A tyrosine sits on a helix of our target, region 2 of a sigma-70 protein from Sphingobacterium spiritivorum, and loops from both chains of an antibody Fv gather around it. We will change that antibody one residue at a time and ask what follows. Every structure and binding effect here is computed, and none has been measured.

Target sequence: MPKETDYNTLSDQQLMILIGQDDYAGFTALYLRHIQELIQYARRLHTDEEESNDFVQEVFASLWMRRHELNLDTPLAWLYMSVRKQMLHSLRKTKKQRQIH

Starting antibody: VH: QVQLVQSGAEVKKPGASVKVSCRASGYTLADHDLHWVRQAPGQGLEWMGWSHAKYNVTNYTQKFQGRVTLTTDTSINTAYMELSRLRPDDTAVYYCARLRLYGKFSLYLDPWGQGTLVTVSS VL: QSVLTQPPSASGSPGQSVTISCTGTSNDVDYFKFLSWYQHHPGKAPKLMIYEVSKRASGVPDRFSGSKSGNTASLTVSGLQAEDEADYYCNSLAGPLTLVFGGGTKLTVL

Antibody residues carry H: for the heavy chain or L: for the light chain, while target residues have no prefix. Numbering is sequential along each chain and follows no antibody scheme.

Our tyrosine is Tyr24, met in the starting model by H:Leu101 and H:Leu107 of CDR-H3, L:Phe34 of CDR-L1, and L:Leu93 and the backbone of L:Leu97 in CDR-L3. On one side, CDR-H2 covers Tyr31 and Leu32. On the other, CDR-L1 reaches Trp64, Met65 and Arg67. Each mutant is made from, and compared with, the parent sequence, meaning the best design so far.

In CDR-H3, H:Tyr102 rests against Lys3, near the target's amino terminus. What happens when H:Y102P replaces it with proline?

Prediction: Binding is essentially unchanged. The proline touches Pro2 instead, and L:Asp28 loses its contact with Met65. That so different a residue serves equally well suggests that the tyrosine's contact contributes little. The parent sequence stays as it is.

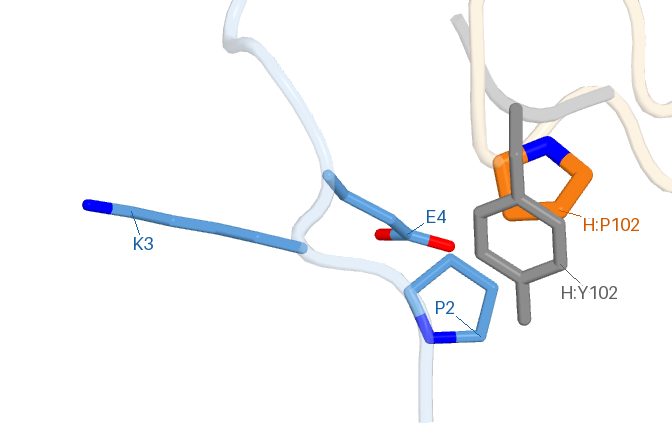
H:Y102P beside target Pro2, Lys3 and Glu4, with the old side chain gray, the new one orange and the target's residues blue. In every panel, a dashed line is a polar contact in that particular model; the text follows the consensus of the predictions, so the two can differ.

H:Val57, in CDR-H2, lies against Leu32. What does one more carbon do, in the mutation H:V57I?

Prediction: The mutation is expected to weaken binding. The mutant cannot be placed on the target with confidence, so we have no new contacts to read. Since both residues are nonpolar and branched at the beta carbon, the likeliest explanation is a lack of room. Valine stays.

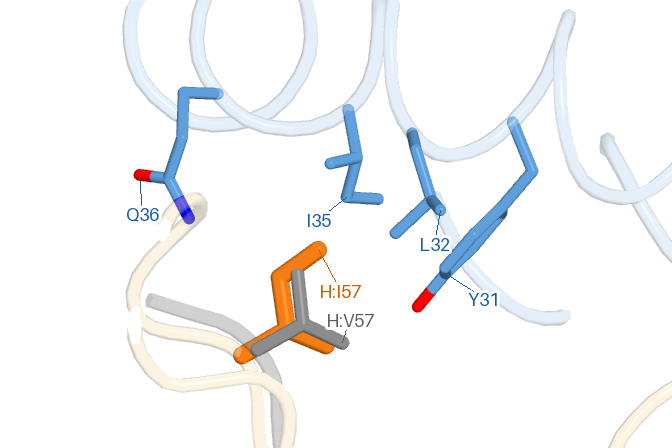
H:V57I with target Tyr31, Leu32, Ile35 and Gln36.

In the same loop, H:Tyr55 also leans on Leu32. How does H:Y55D, which puts a short acidic side chain there, fare?

Prediction: Aspartate is predicted to weaken binding greatly, and no reliable bound arrangement emerges. A carboxylate is costly to take out of water, and a leucine offers nothing in return. The mutation probably incurs that cost while also giving up the ring's packing. We keep the parent sequence.

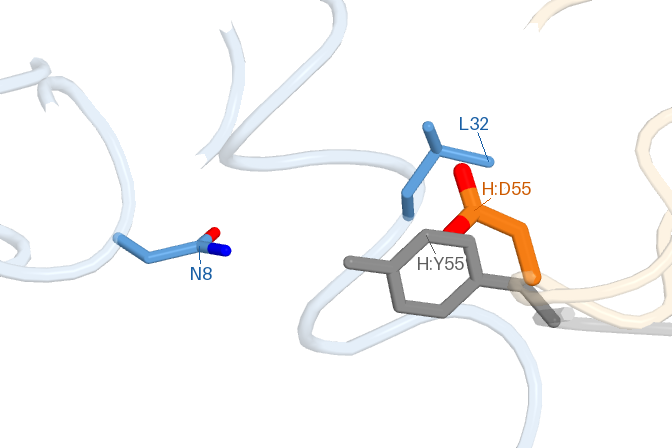
H:Y55D laid onto the parent's pose, near target Asn8 and Leu32.

Suppose the same tyrosine over Leu32 is cut back to a methyl group. What do you expect of H:Y55A?

Prediction: Modelled binding weakens, though less than with aspartate. The pose is again uncertain. Alanine brings no charge, so we can infer that the tyrosine's bulk is doing useful work and that aspartate carries a further penalty of its own. The mutation is dropped.

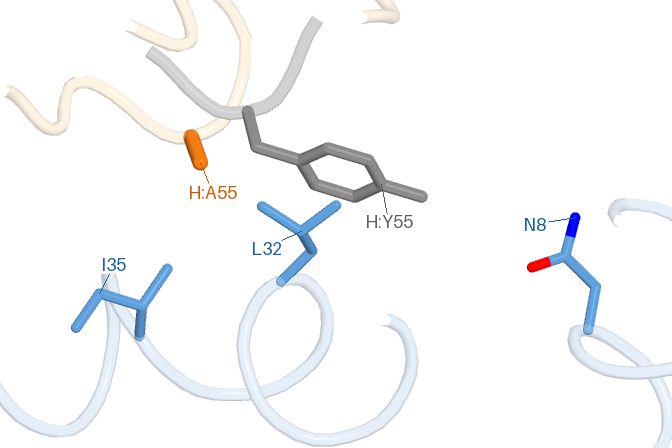
H:Y55A with target Asn8, Leu32 and Ile35.

H:His52 is another CDR-H2 residue in contact with Leu32. What comes of exchanging it for arginine, H:H52R?

Prediction: This exchange is computed to weaken binding, and it leaves no trustworthy picture of the complex. A long, charged side chain may be a poor substitute for a compact ring next to a nonpolar residue. Histidine remains.

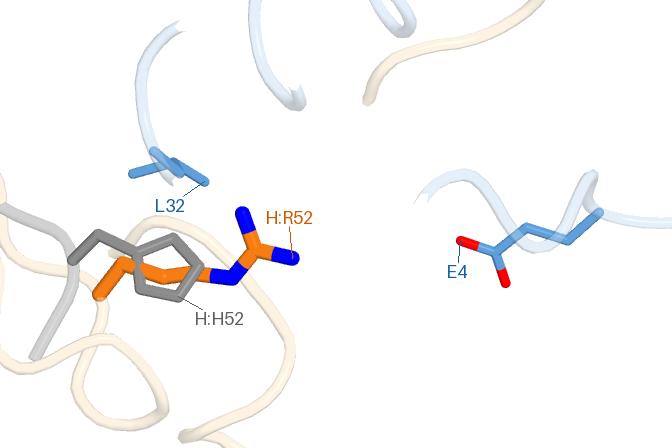
H:H52R with target Glu4 and Leu32.

Now consider H:Leu34 in CDR-H1, which makes no lasting contact with the target. What does H:L34M do?

Prediction: Methionine is predicted to strengthen binding. It has no consistent contact with the target either, so the contacts do not explain the gain. This position usually points into the core of the heavy domain, where methionine is common, and it may support the neighbouring loops better. H:L34M joins the parent sequence.

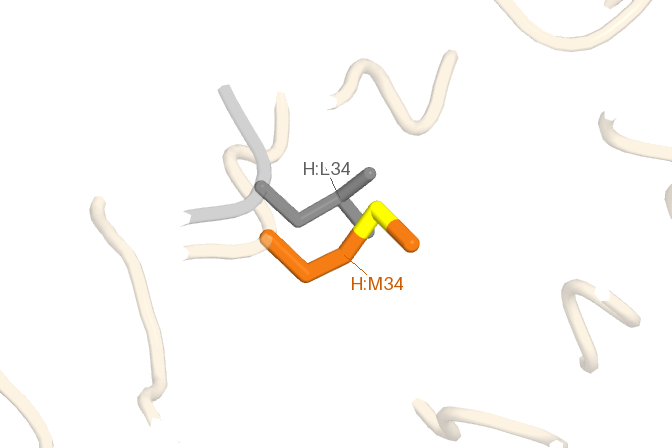
H:L34M, with no target residue close enough to be drawn.

In this new parent, H:Lys104 of CDR-H3 lies against Asp22. What if H:K104Q replaces its positive charge with a neutral amide?

Prediction: Computed binding holds about level. Glutamine keeps the contact with Asp22 and adds a hydrogen bond to the backbone of Gln21. Either the charge matters little, or the new bond makes up for its loss. The mutation is not carried forward.

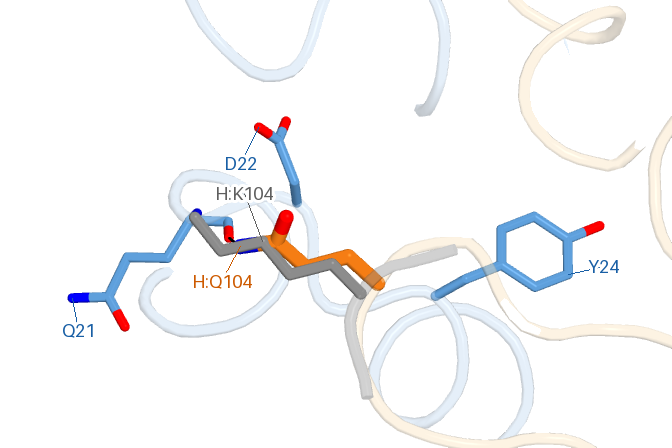
H:K104Q with target Gln21, Asp22 and Tyr24.

Over in CDR-L3, L:Leu97 hydrogen-bonds to Tyr24 through its backbone and, in the current parent, nestles against Thr28 and Tyr31. How does the complex respond to L:L97D?

Prediction: The mutation is expected to weaken binding severely, and the antibody has no dependable placement. Aspartate has the same backbone and a similar branched outline, so the likely trouble is its charge, set where a nonpolar side chain had covered the target's helix. Leucine is retained.

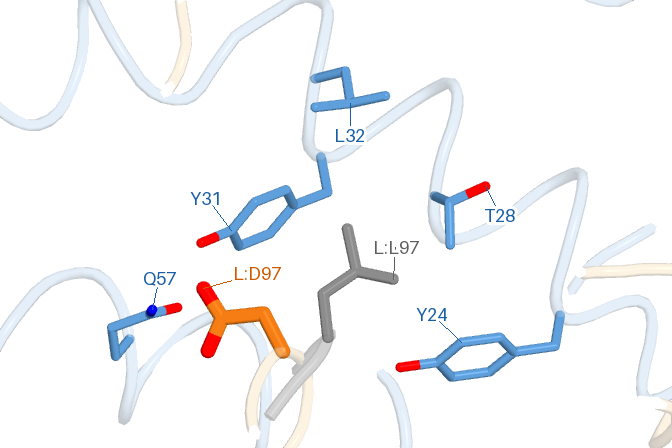
L:L97D laid onto the parent's pose, among target Tyr24, Thr28, Tyr31, Leu32 and Gln57.

Return to H:Tyr55, which now hydrogen-bonds to Asn8 as well as touching Leu32. What about the nonpolar isoleucine of H:Y55I?

Prediction: Isoleucine is predicted to weaken binding by a wide margin. With the bound geometry unresolved, we can only infer why. Nonpolar character seems insufficient, and a branch right beside the backbone may strain the loop or aim the side chain poorly. The parent sequence stands.

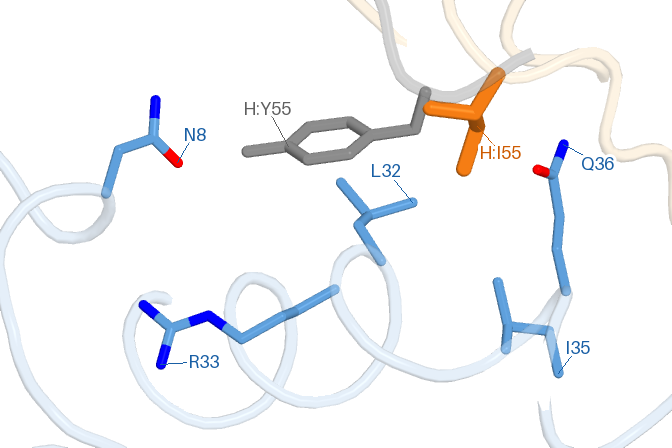
H:Y55I with target Asn8, Leu32, Arg33, Ile35 and Gln36.

Leucine has the same atoms as isoleucine, with the branch one carbon farther out. What happens when H:Y55L puts it in the tyrosine's place by Asn8 and Leu32?

Prediction: Binding is about the same as with tyrosine. Leucine still reaches Leu32, though it cannot hydrogen-bond to Asn8. Elsewhere, H:His52 loses touch with Leu32, and L:Pro96 gains a backbone hydrogen bond to Gln57. Taken together, the mutants at this position suggest a need for a sizeable, largely nonpolar side chain without beta branching, while the ring and hydroxyl appear dispensable. The parent keeps tyrosine.

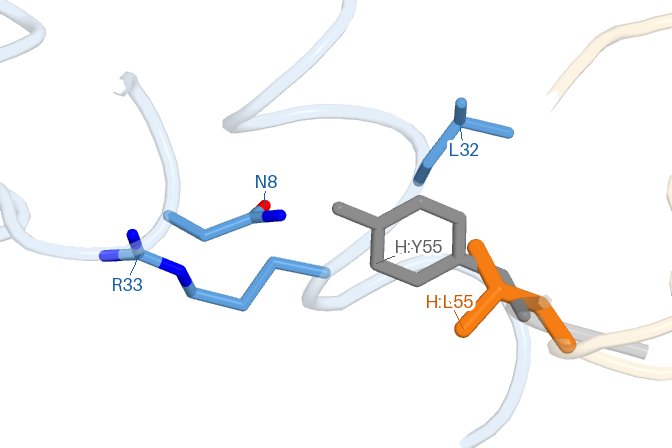
H:Y55L with target Asn8, Leu32 and Arg33.

H:Asp33, in CDR-H1, only grazes Leu32. What follows from H:D33L?

Prediction: In the model, this mutation strengthens binding. The leucine itself merely brushes Thr28, while L:Leu97 gains packing against Tyr24. So faint a direct contact explains little, and the benefit may come from removing a charge at the edge of a nonpolar patch. H:D33L is carried forward alongside H:L34M.

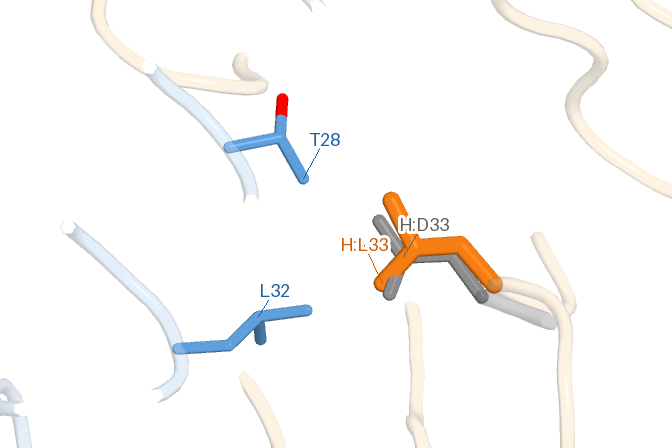
H:D33L with target Thr28 and Leu32.

Back in CDR-H2, H:Lys54 makes only glancing contact with Asn8. Where does H:K54Y take us?

Prediction: Tyrosine is predicted to strengthen binding. It settles against Asn8, and L:Pro96 gains a backbone hydrogen bond to Gln57. A flat, fairly rigid ring plausibly gives the asparagine a steadier surface than a flexible lysine does. The Gln57 bond also appears with H:Y55L, without a net gain, so we should be wary of crediting it. The parent sequence takes up H:K54Y.

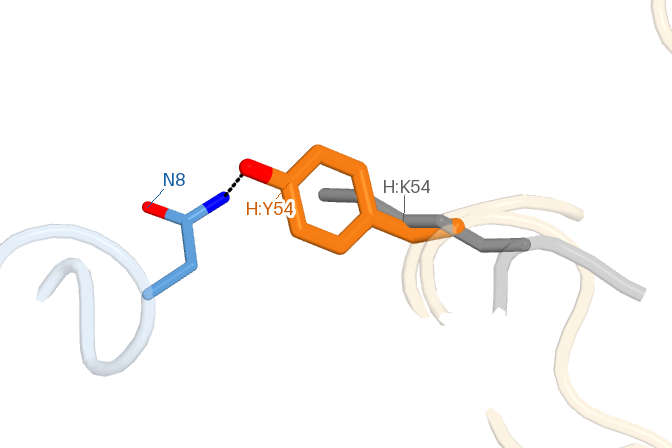
H:K54Y with target Asn8.

L:Lys33 of CDR-L1 forms a salt bridge with Asp22 in the starting model, but in the current parent it sits near the positive Arg67. What does L:K33R make of that setting?

Prediction: There is no appreciable change in computed binding. The arginine also lies close to Arg67, so any repulsion presumably persists. Lysine stays.

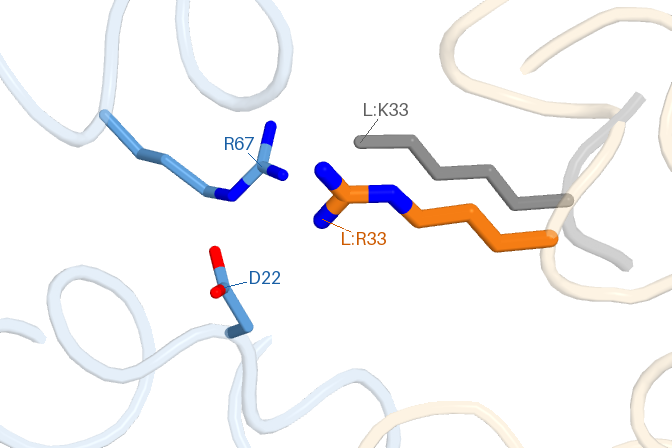
L:K33R with target Asp22 and Arg67.

Next door, L:Phe32 has no persistent contact with the target. What is the effect of trading its ring for leucine, L:F32L?

Prediction: Expected binding stays much the same. Leucine likewise finds no regular partner on the target, and the loop seems to accommodate either nonpolar residue. The mutation is set aside.

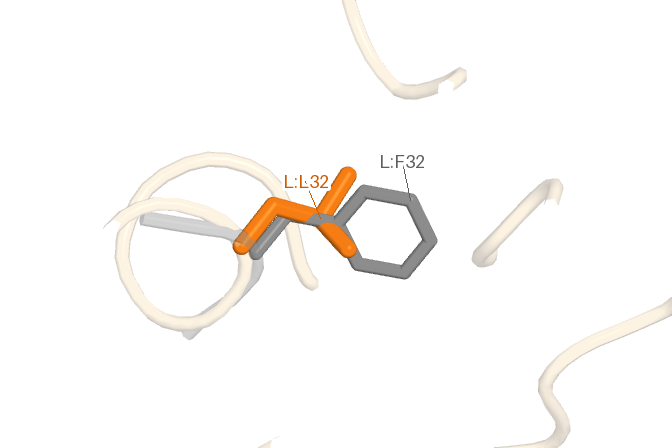
L:F32L, with no target residue near enough to be shown.

Also in CDR-L1, L:Asp28 touches Met65. What happens when L:D28E lengthens it by one carbon?

Prediction: The mutant and its parent come out about even in modelled binding. Glutamate holds no stable contact with the target, which suggests that the touch between aspartate and Met65 is worth little. The parent sequence is unchanged.

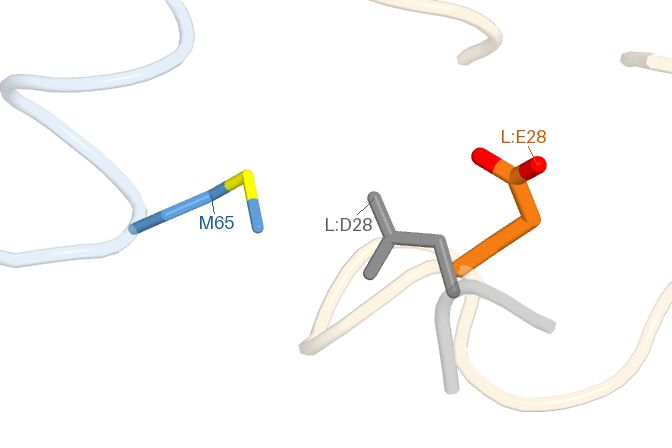
L:D28E with target Met65.

The best design overall thus carries H:D33L, H:L34M and H:K54Y, which together are predicted to strengthen binding greatly over the start. Its interface is modelled with confidence.

Final antibody: VH: QVQLVQSGAEVKKPGASVKVSCRASGYTLADHLMHWVRQAPGQGLEWMGWSHAYYNVTNYTQKFQGRVTLTTDTSINTAYMELSRLRPDDTAVYYCARLRLYGKFSLYLDPWGQGTLVTVSS VL: QSVLTQPPSASGSPGQSVTISCTGTSNDVDYFKFLSWYQHHPGKAPKLMIYEVSKRASGVPDRFSGSKSGNTASLTVSGLQAEDEADYYCNSLAGPLTLVFGGGTKLTVL

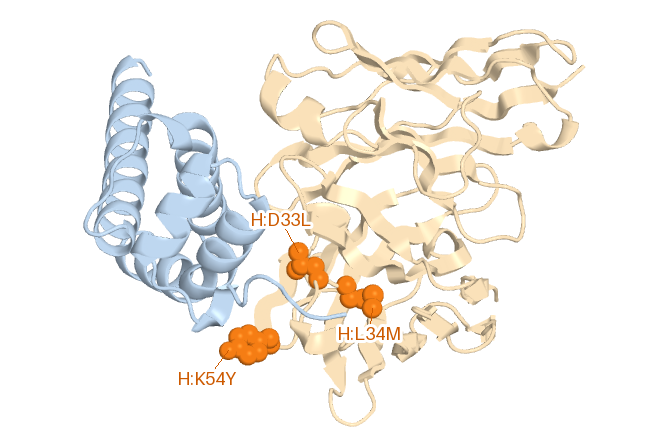
The whole final complex, with the target pale blue, the antibody pale orange and the side chains changed by H:D33L, H:L34M and H:K54Y as orange spheres.

What, then, does this target want from a binder? The predictions favor nonpolar and aromatic cover along the helical face that bears Tyr24, Thr28, Tyr31 and Leu32. H:Leu107, L:Phe34 and L:Leu93 surround Tyr24, H:Leu101 covers Ala25 and Thr28, and L:Leu97 spans Tyr24, Thr28 and Tyr31. L:Pro96 fits among Phe27, Tyr31, Phe60 and Ala61. Polar contacts add to these, with L:Asp30 pairing with Trp64 and Arg67, and framework H:Gln62 with Glu50. Of these antibody positions, only L:Leu97 is tested by mutation, so the others rest on the modelled structure alone.

Around Leu32, where H:Trp50, H:His52, H:Tyr55 and H:Val57 converge, shape appears to matter as well as chemistry. The predictions favor histidine over arginine at H:52, valine over isoleucine at H:57, and tyrosine or leucine at H:55. They also favor tyrosine at H:54 against Asn8, leucine at H:33, and methionine away from the target at H:34. The substitutions tried at H:102, H:104, L:28, L:32 and L:33 make little difference. What the predictions advise against is charge at H:52, H:55 or L:97, extra bulk at H:57, and a tiny or beta-branched side chain at H:55.